Side-chain changes in a minibinder against a bacterial ATPase

Target, an ATPase from Pseudomonadota (possibly just one domain of it): MTTITHATIVMERTYNAAPARVFHAWEDRKARERWQAPDETIQIRYEDADFRQGGRDVARCIEADGAEFLATVYYLEIRRDQRIVFTEAVAQRNANVSAALISVELSSVKTGTLQRVTMQIASFDESGMEKGYEHGWGMALDNLAKEFEQ

Starting binder, 71 residues: MKTIDLKGFELIYQRPVPGEEKKKNKKSKEIIVSFVKKDKNGISKEHKYYKIYASGLSYDKKTKTYRVRLR

Backbone model:
Amino acid sequence: MTTITHATIVMERTYNAAPARVFHAWEDRKARERWQAPDETIQIRYEDADFRQGGRDVARCIEADGAEFLATVYYLEIRRDQRIVFTEAVAQRNANVSAALISVELSSVKTGTLQRVTMQIASFDESGMEKGYEHGWGMALDNLAKEFEQ
Amino acid sequence: MKTIDLKGFELIYQRPVPGEEKKKNKKSKEIIVSFVKKDKNGISKEHKYYKIYASGLSYDKKTKTYRVRLR
């Protein structure tokens, strides 16, 4: 019998872009498909995208070996250019493997935007998935910086 | 051959590259490793990621520092 495990992870990044540009990268489905993929072996495709308070995203993550994960997102609170709070449930082979409450906060700083992401994770398997979350989201947040290099 | 000292970083992730689990020779297996540097409040401020041979990961107990050897 597998016990649900919990973890809280807080990550910060400073981006050389105004809060509105950083917010837009979360808002724009095409941007998310680019920056949320950790590397070129992984494709992210949004089958549904409804970025608004009360909206739902459905995204499919397809690995080069054919493995697929489905992420279902519900947006709980959105304040333009300042805050995005959502849940994310991840499923593989039609079974949920994790769920998280994710809070994104953006604040203006001299060099651009300070972004704080707080993830409160429940893992439904024995693997202790919190380190996998930090690995994957850490790569994604580094990729997000690339959206502002134009 | 280059090596990198990861002073102040914690190892948070170490997994075989997908498909590498089928190889018989563990020394030739490639792994993905991730490290984090946290501030005094436990906030993750910097991450580093490498794809290396498993034999390229080491830890120096005296300096409490991970070292990675790039391919």

The site had two parts: a target strand carrying V10, M11 and E12, and a helical surface running from K131 to D142. At the start, the binder's fourth strand lay along the target strand through I43, S44 and K45, then reached the helix with H47 and Y49. Binder residues I12, Y13, S34 and V36 also met the helix. All structures and binding effects here came from computation, and none was measured.

Each mutant was made from the running best and compared with it. Changes always refer to the binder.

1. With I32T/S34L/Y49I, predicted affinity fell far below that of the starting design, and no reliable complex emerged. S34 had hydrogen-bonded to target H135, which I32 only grazed, and Y49 had rested on target M139. Leucine cannot make that side-chain bond and isoleucine lacks tyrosine's broad ring, so either loss could have mattered.

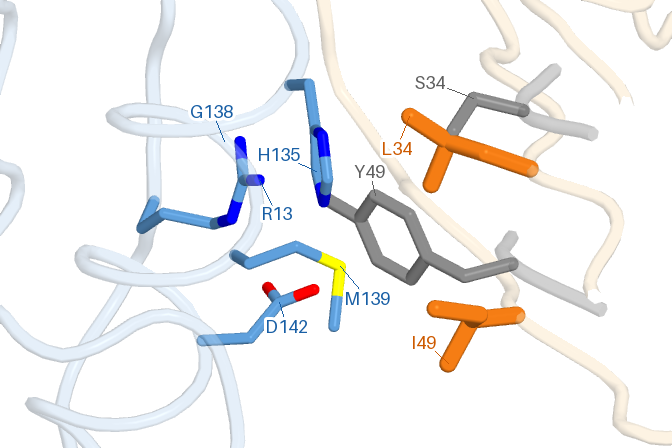
Y49I and S34L near target H135, G138 and M139, with old side chains gray, new ones orange and target residues blue. Throughout, dashed lines are the polar contacts of just the one model drawn; the text follows the consensus of the predictions, so the two can differ.

2. With I12V/H47N, the binder's modelled hold on the target tightened. H47 had simply lain against target G138. N47 kept that contact, reached M139, and hydrogen-bonded to R13, to the E134 backbone and, through its own backbone, to D142. A compact amide seemed well suited to this polar junction of strand and helix. V12 touched target K131 as well as E134, while binder Y13 gained a hydrogen bond to H135 and S44 gained bonds to R13. Both changes were carried forward.

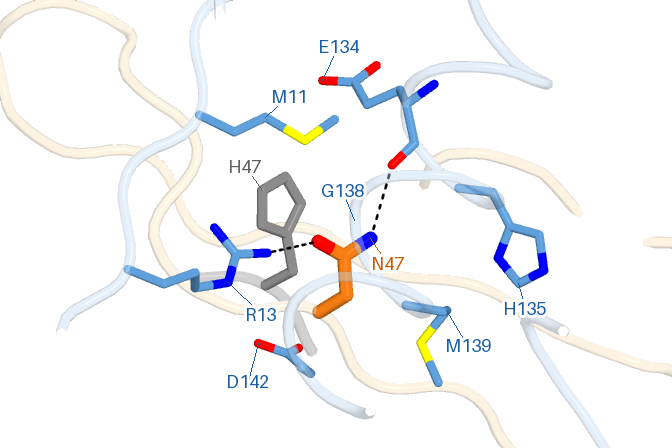
H47N among target R13, E134, G138, M139 and D142.

3. With S44M/K51A, the mutant ranked far below the running best as a predicted binder and could not be placed with confidence. S44 had paired its backbone with target V10 and E12, sat against M11 and hydrogen-bonded to R13, whereas K51 only brushed E40. A long methionine with no hydroxyl, in the middle of that strand pairing, was the likelier culprit.

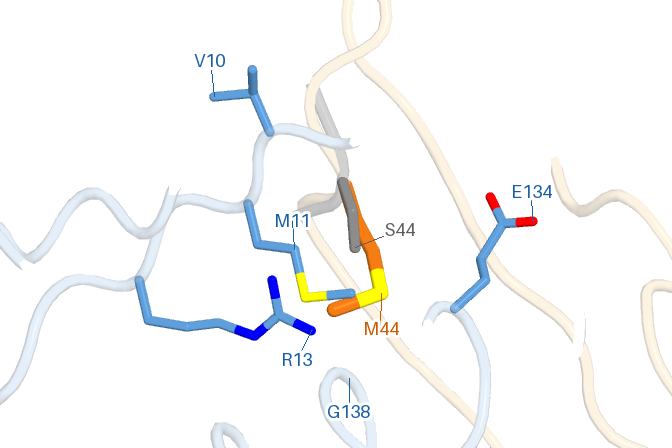
S44M overlaid on the earlier design's pose, near target V10, M11 and R13.

4. For S34V/K38R/N47H, predicted binding went sharply downward. V34 still touched target H135 but lost serine's hydrogen bond, and R38 kept lysine's salt bridge to E134. H47 bonded to R13, E134 and D142, though it no longer reached M139. Elsewhere, binder Y13 lost its bond to H135, V12 left K131 and V36 left E134. Since histidine remained well connected, a looser fit along the helix may have been the problem.

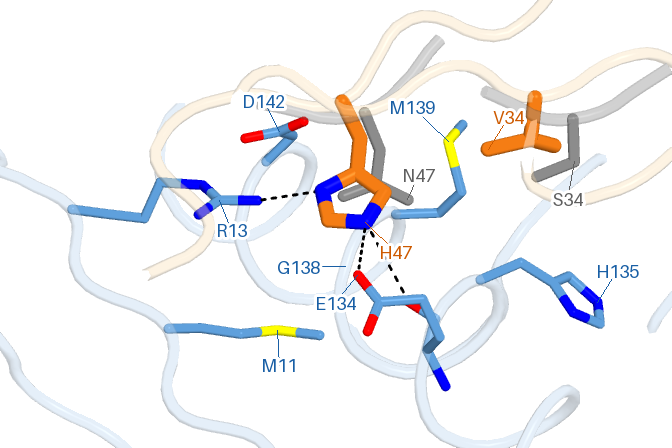
N47H and S34V with target R13, E134, H135 and D142.

5. Once S44F/K48V was in the sequence, expected affinity was much lower, with no dependable binding mode. K48 had made only glancing contact with target M139. Phenylalanine put a large ring where serine had fitted between M11 and R13, plausibly obstructing the pairing of the two strands.

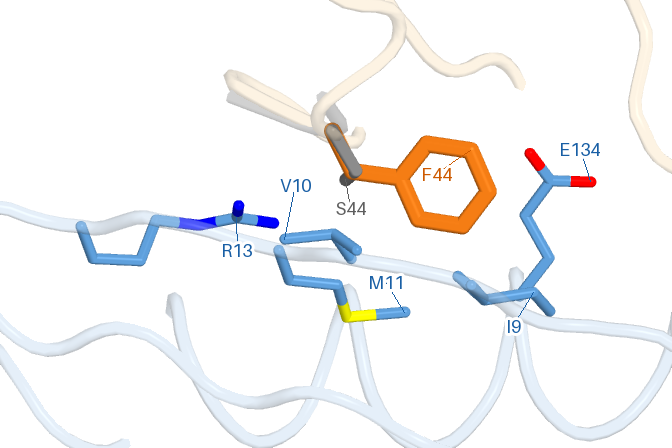
S44F superimposed on the earlier design's pose, beside target V10, M11 and R13.

6. With V36R/Y49K, the predicted hold loosened greatly, and the model settled on no convincing arrangement. V36 had leaned on target E134, while Y49 had covered target D39 and M139 and hydrogen-bonded to E40. Positive charges might look attractive near those acids, but long, flexible side chains were probably poor substitutes for a compact valine and a flat ring.

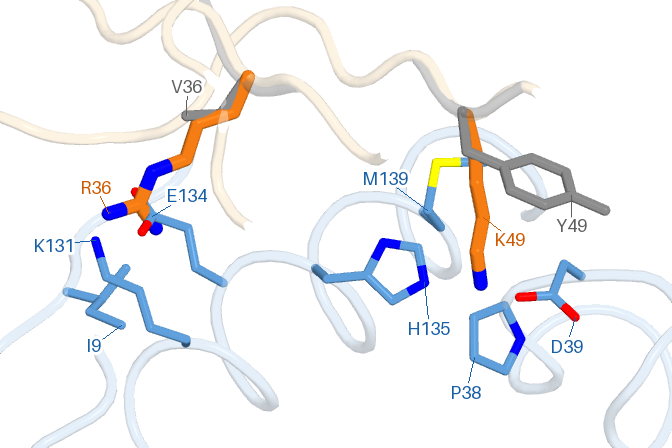
Y49K and V36R overlaid on the earlier design's pose, near target D39, E134 and M139.

7. With K45S/E46K, the binder fell well behind the running best in predicted binding, and its placement was uncertain. K45 had formed a salt bridge with target E12, which serine cannot replace. E46 had only skimmed target R13 and D142, but reversing its charge may have added repulsion from the arginine.

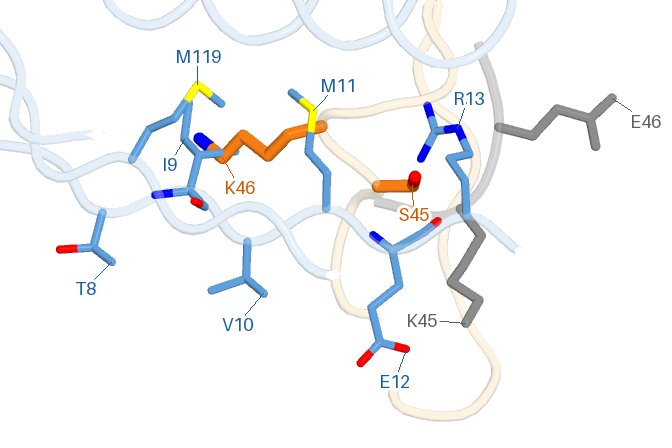
K45S and E46K laid onto the earlier design's pose, by target E12 and R13.

8. For Y13I/S44T, computed binding dropped steeply, leaving no trustworthy complex to inspect. Y13 had both rested against target H135 and hydrogen-bonded to it, and isoleucine has neither its ring nor its hydroxyl. Threonine kept a hydroxyl at position 44 but added a methyl group next to the paired backbones. Their effects could not be separated.

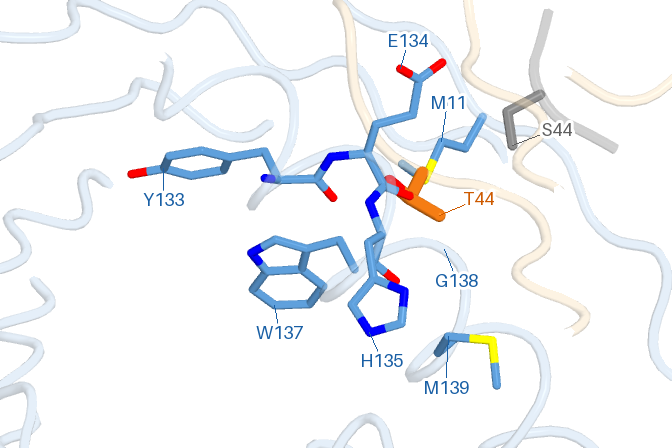
S44T superimposed on the earlier design's pose, near target M11, E134 and G138.

9. Once K38R/S44T was in place, predicted affinity was lower. R38 preserved the salt bridge to target E134. T44 kept the pairing with V10 and E12 and the contact with M11, but traded serine's bonds to R13 for one to E134. Binder V12 came away from K131 and E134, and Y13 lost its bond to H135. New contacts from Y13 to G132 and from Y49 to G138 apparently did not compensate.

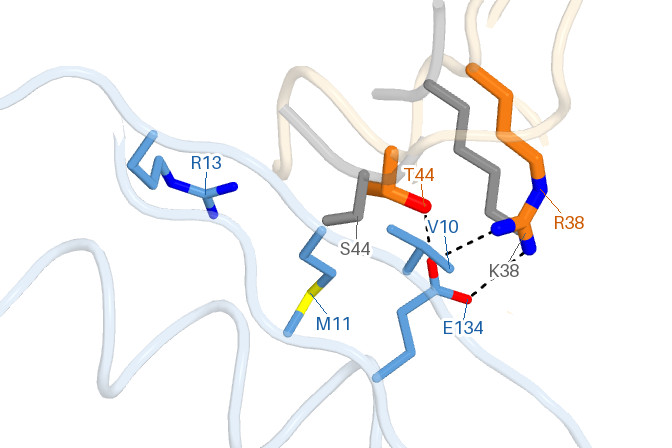
S44T and K38R with target V10, M11, R13 and E134.

10. With Y13Q/V36I/K48Y, the modelled grip became much weaker, and no clear docking position was found. Glutamine can form hydrogen bonds, but it lacks the aromatic face that Y13 had offered target H135. The other changes added bulk where V36 had met E134 and K48 had grazed M139, so they may have shared the blame.

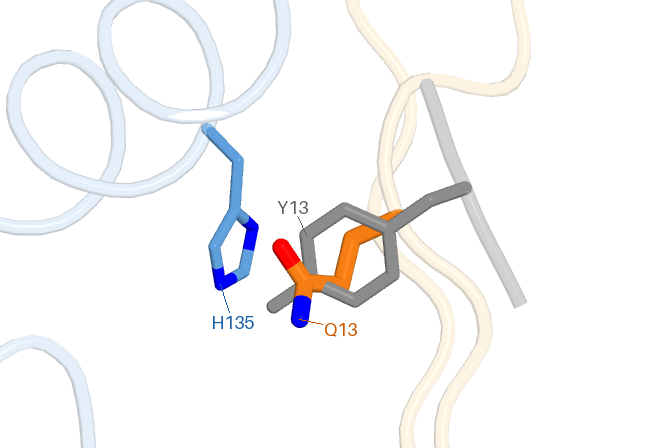
Y13Q beside target H135.

11. With V12I/I32A/T65I, the mutant ranked above the running best in predicted binding. Restoring isoleucine at position 12 kept the contacts with target K131 and E134, and added contact with H135 and a backbone hydrogen bond to K131. The extra carbon may have filled the space against the helix better. Positions 32 and 65 had no steady target contact before or after, though indirect effects were possible. All three changes were carried forward.

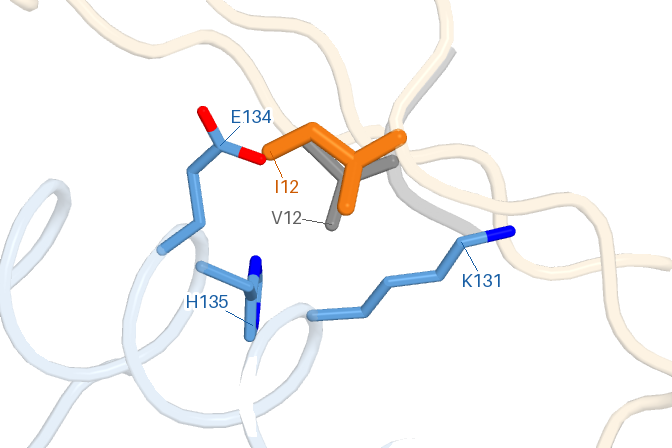
V12I with target K131, E134 and H135.

12. For Y13S/N47L, predicted binding declined heavily. The binder shifted, and S13 made no lasting contact where tyrosine had engaged target H135. L47 lay against H135, G138 and M139 but had none of asparagine's hydrogen bonds, suggesting that hydrophobic contact was a poor exchange here. Binder S44 and K45 each lost a bond to target R13 as well.

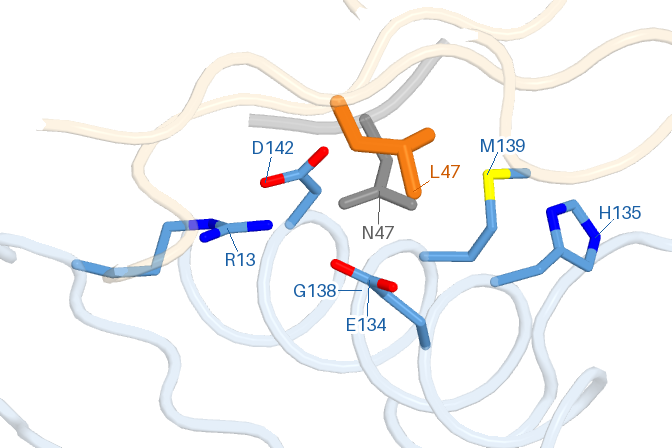
N47L among target R13, H135, G138 and M139.

13. Once Y13K/K29Q/S44V was introduced, computed affinity was far lower. K13 did not keep tyrosine's contact with target H135, and loop position 29 had no stable contact either way. V44 retained the backbone bonds and the contact with M11, but without a hydroxyl it lost the side-chain bond to R13. Binder N47 also let go of M139 and D142. Strand pairing alone seemed insufficient.

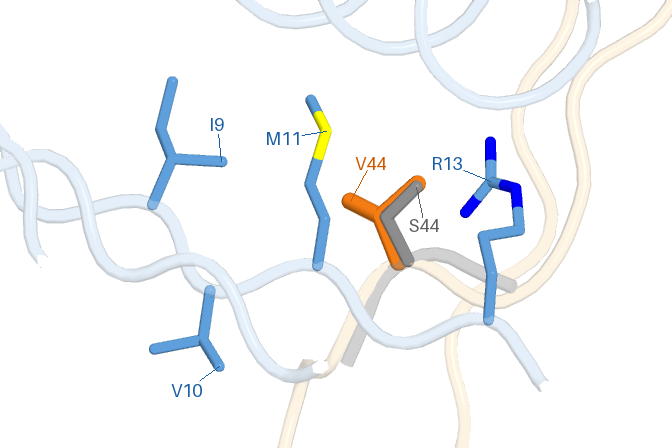
S44V next to target V10, M11 and R13.

14. With K38W/S44M, the expected hold slackened severely, and the complex could not be modelled reliably. Tryptophan removed the charge behind K38's salt bridge to target E134, while methionine again replaced the serine bonded to R13. Both changes swapped a polar partner for hydrophobic bulk, which probably suited neither charged target residue.

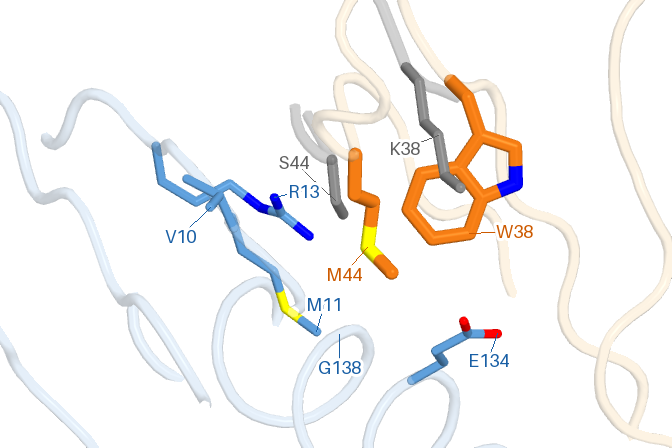
S44M and K38W near target M11, R13 and E134.

15. With Y13S/K45Q/Y49L, the design was predicted to trail the running best by a wide margin, with no credible bound position. The changes removed the tyrosine on target H135, the charge paired with E12, and the ring spanning target D39, H135 and M139. Any of those losses could have contributed.

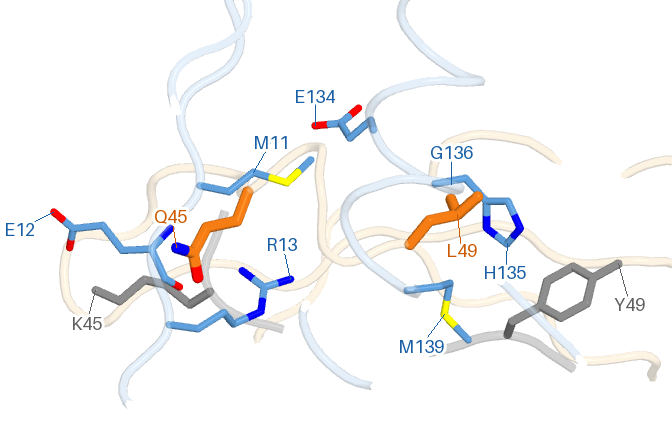
Y49L and K45Q overlaid on the earlier design's pose, near target E12, H135 and M139.

16. For S44A/K51S, modelled binding moved strongly downward, and the binder's position was left unresolved. K51 had only brushed target T41. Alanine is smaller than serine, so crowding could not explain every result at position 44. The missing hydroxyl bond to target R13 was a plausible cause, although the change was not tested alone.

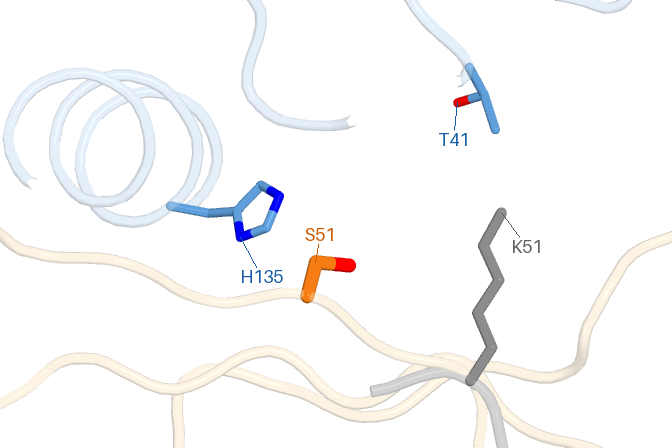
K51S laid onto the earlier design's pose, with target T41 and H135.

17. Once Y13W/K51R was in the sequence, predicted affinity was greatly reduced. The binder moved, leaving W13 off target H135 and just grazing G128 and K131. Position 51 swapped a marginal contact with T41 for one with F69. An aromatic ring alone did not appear to be enough at position 13, where tyrosine's size and hydroxyl may both have mattered.

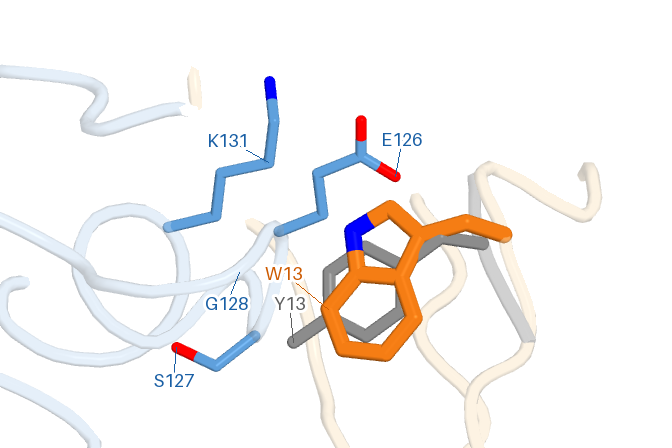
Y13W near target G128 and K131, with the old binder laid onto the new pose.

18. With I12W/Y13N/Y49H, the computed hold weakened drastically, and no firm arrangement emerged. I12, Y13 and Y49 had all touched target H135, with I12 also fitted against K131 and E134. Enlarging the isoleucine while shortening both tyrosines probably spoiled the shape match to that helix.

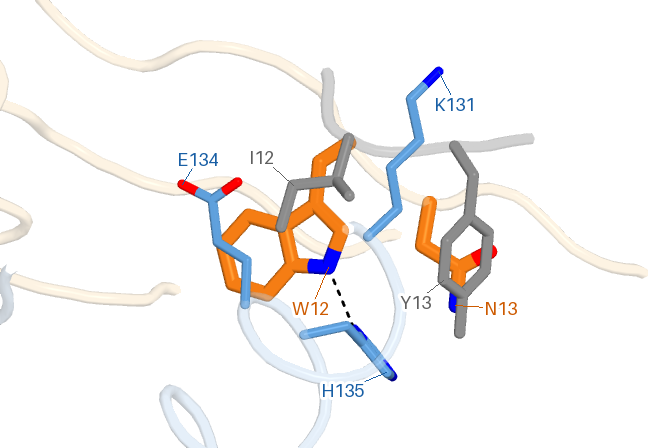
I12W and Y13N beside target K131, E134 and H135.

19. With E46P/N47A, the mutant ranked far beneath the running best in predicted binding, and its placement was doubtful. Alanine could not reproduce N47's side-chain bonds to target R13 and the E134 backbone. E46 had hardly met the target, but proline lacks a backbone NH and may have distorted the binder's fourth strand.

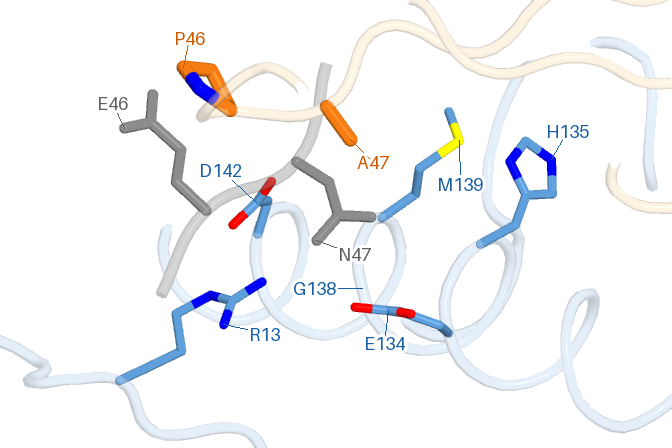
N47A and E46P near target R13, E134 and D142.

The best design overall was mutant 11, which differed from the start by I32A/H47N/T65I. It was predicted to bind far better than the starting design, and its interface was modelled with confidence.

Final binder: MKTIDLKGFELIYQRPVPGEEKKKNKKSKEIAVSFVKKDKNGISKENKYYKIYASGLSYDKKTKIYRVRLR

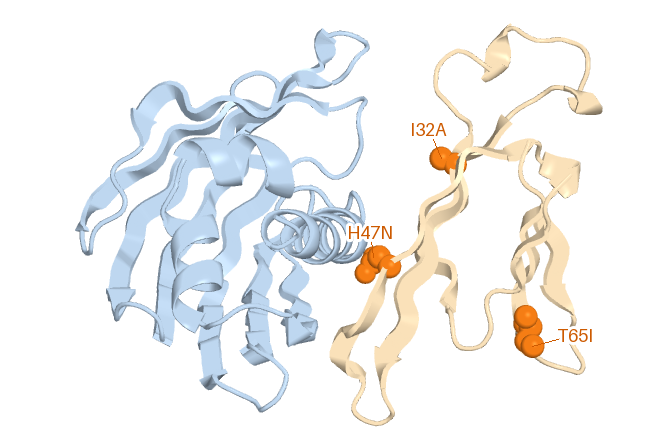
The whole final complex, with the target pale blue, the binder pale orange and side chains that differ from the start as orange spheres.

So what did this target want? Every mutant combined changes, so the preferences at single positions are inferences. Along the target strand, the predictions favored backbone pairing with V10 and E12, a hydrophobic I43 across V10 to E12, a small hydroxyl-bearing S44 for R13, and a positive K45 for E12. At binder position 47, they favored asparagine's compact amide linking target R13 to the helix.

On the helix, they favored surrounding target H135 with the binder's branched, hydrophobic I12, the ring and hydroxyl of Y13, the small polar S34, and the aromatic Y49, which also covered M139. Target E134 was served by a compact V36 and a positive K38.

The predictions argued against replacing S44, even with threonine, giving up either tyrosine, removing hydrogen-bonding ability at 34 or 47, neutralizing K38 or K45, or putting proline in the fourth strand. The binder's D39 still sat near the like-charged target E12, and no mutant tested a change there.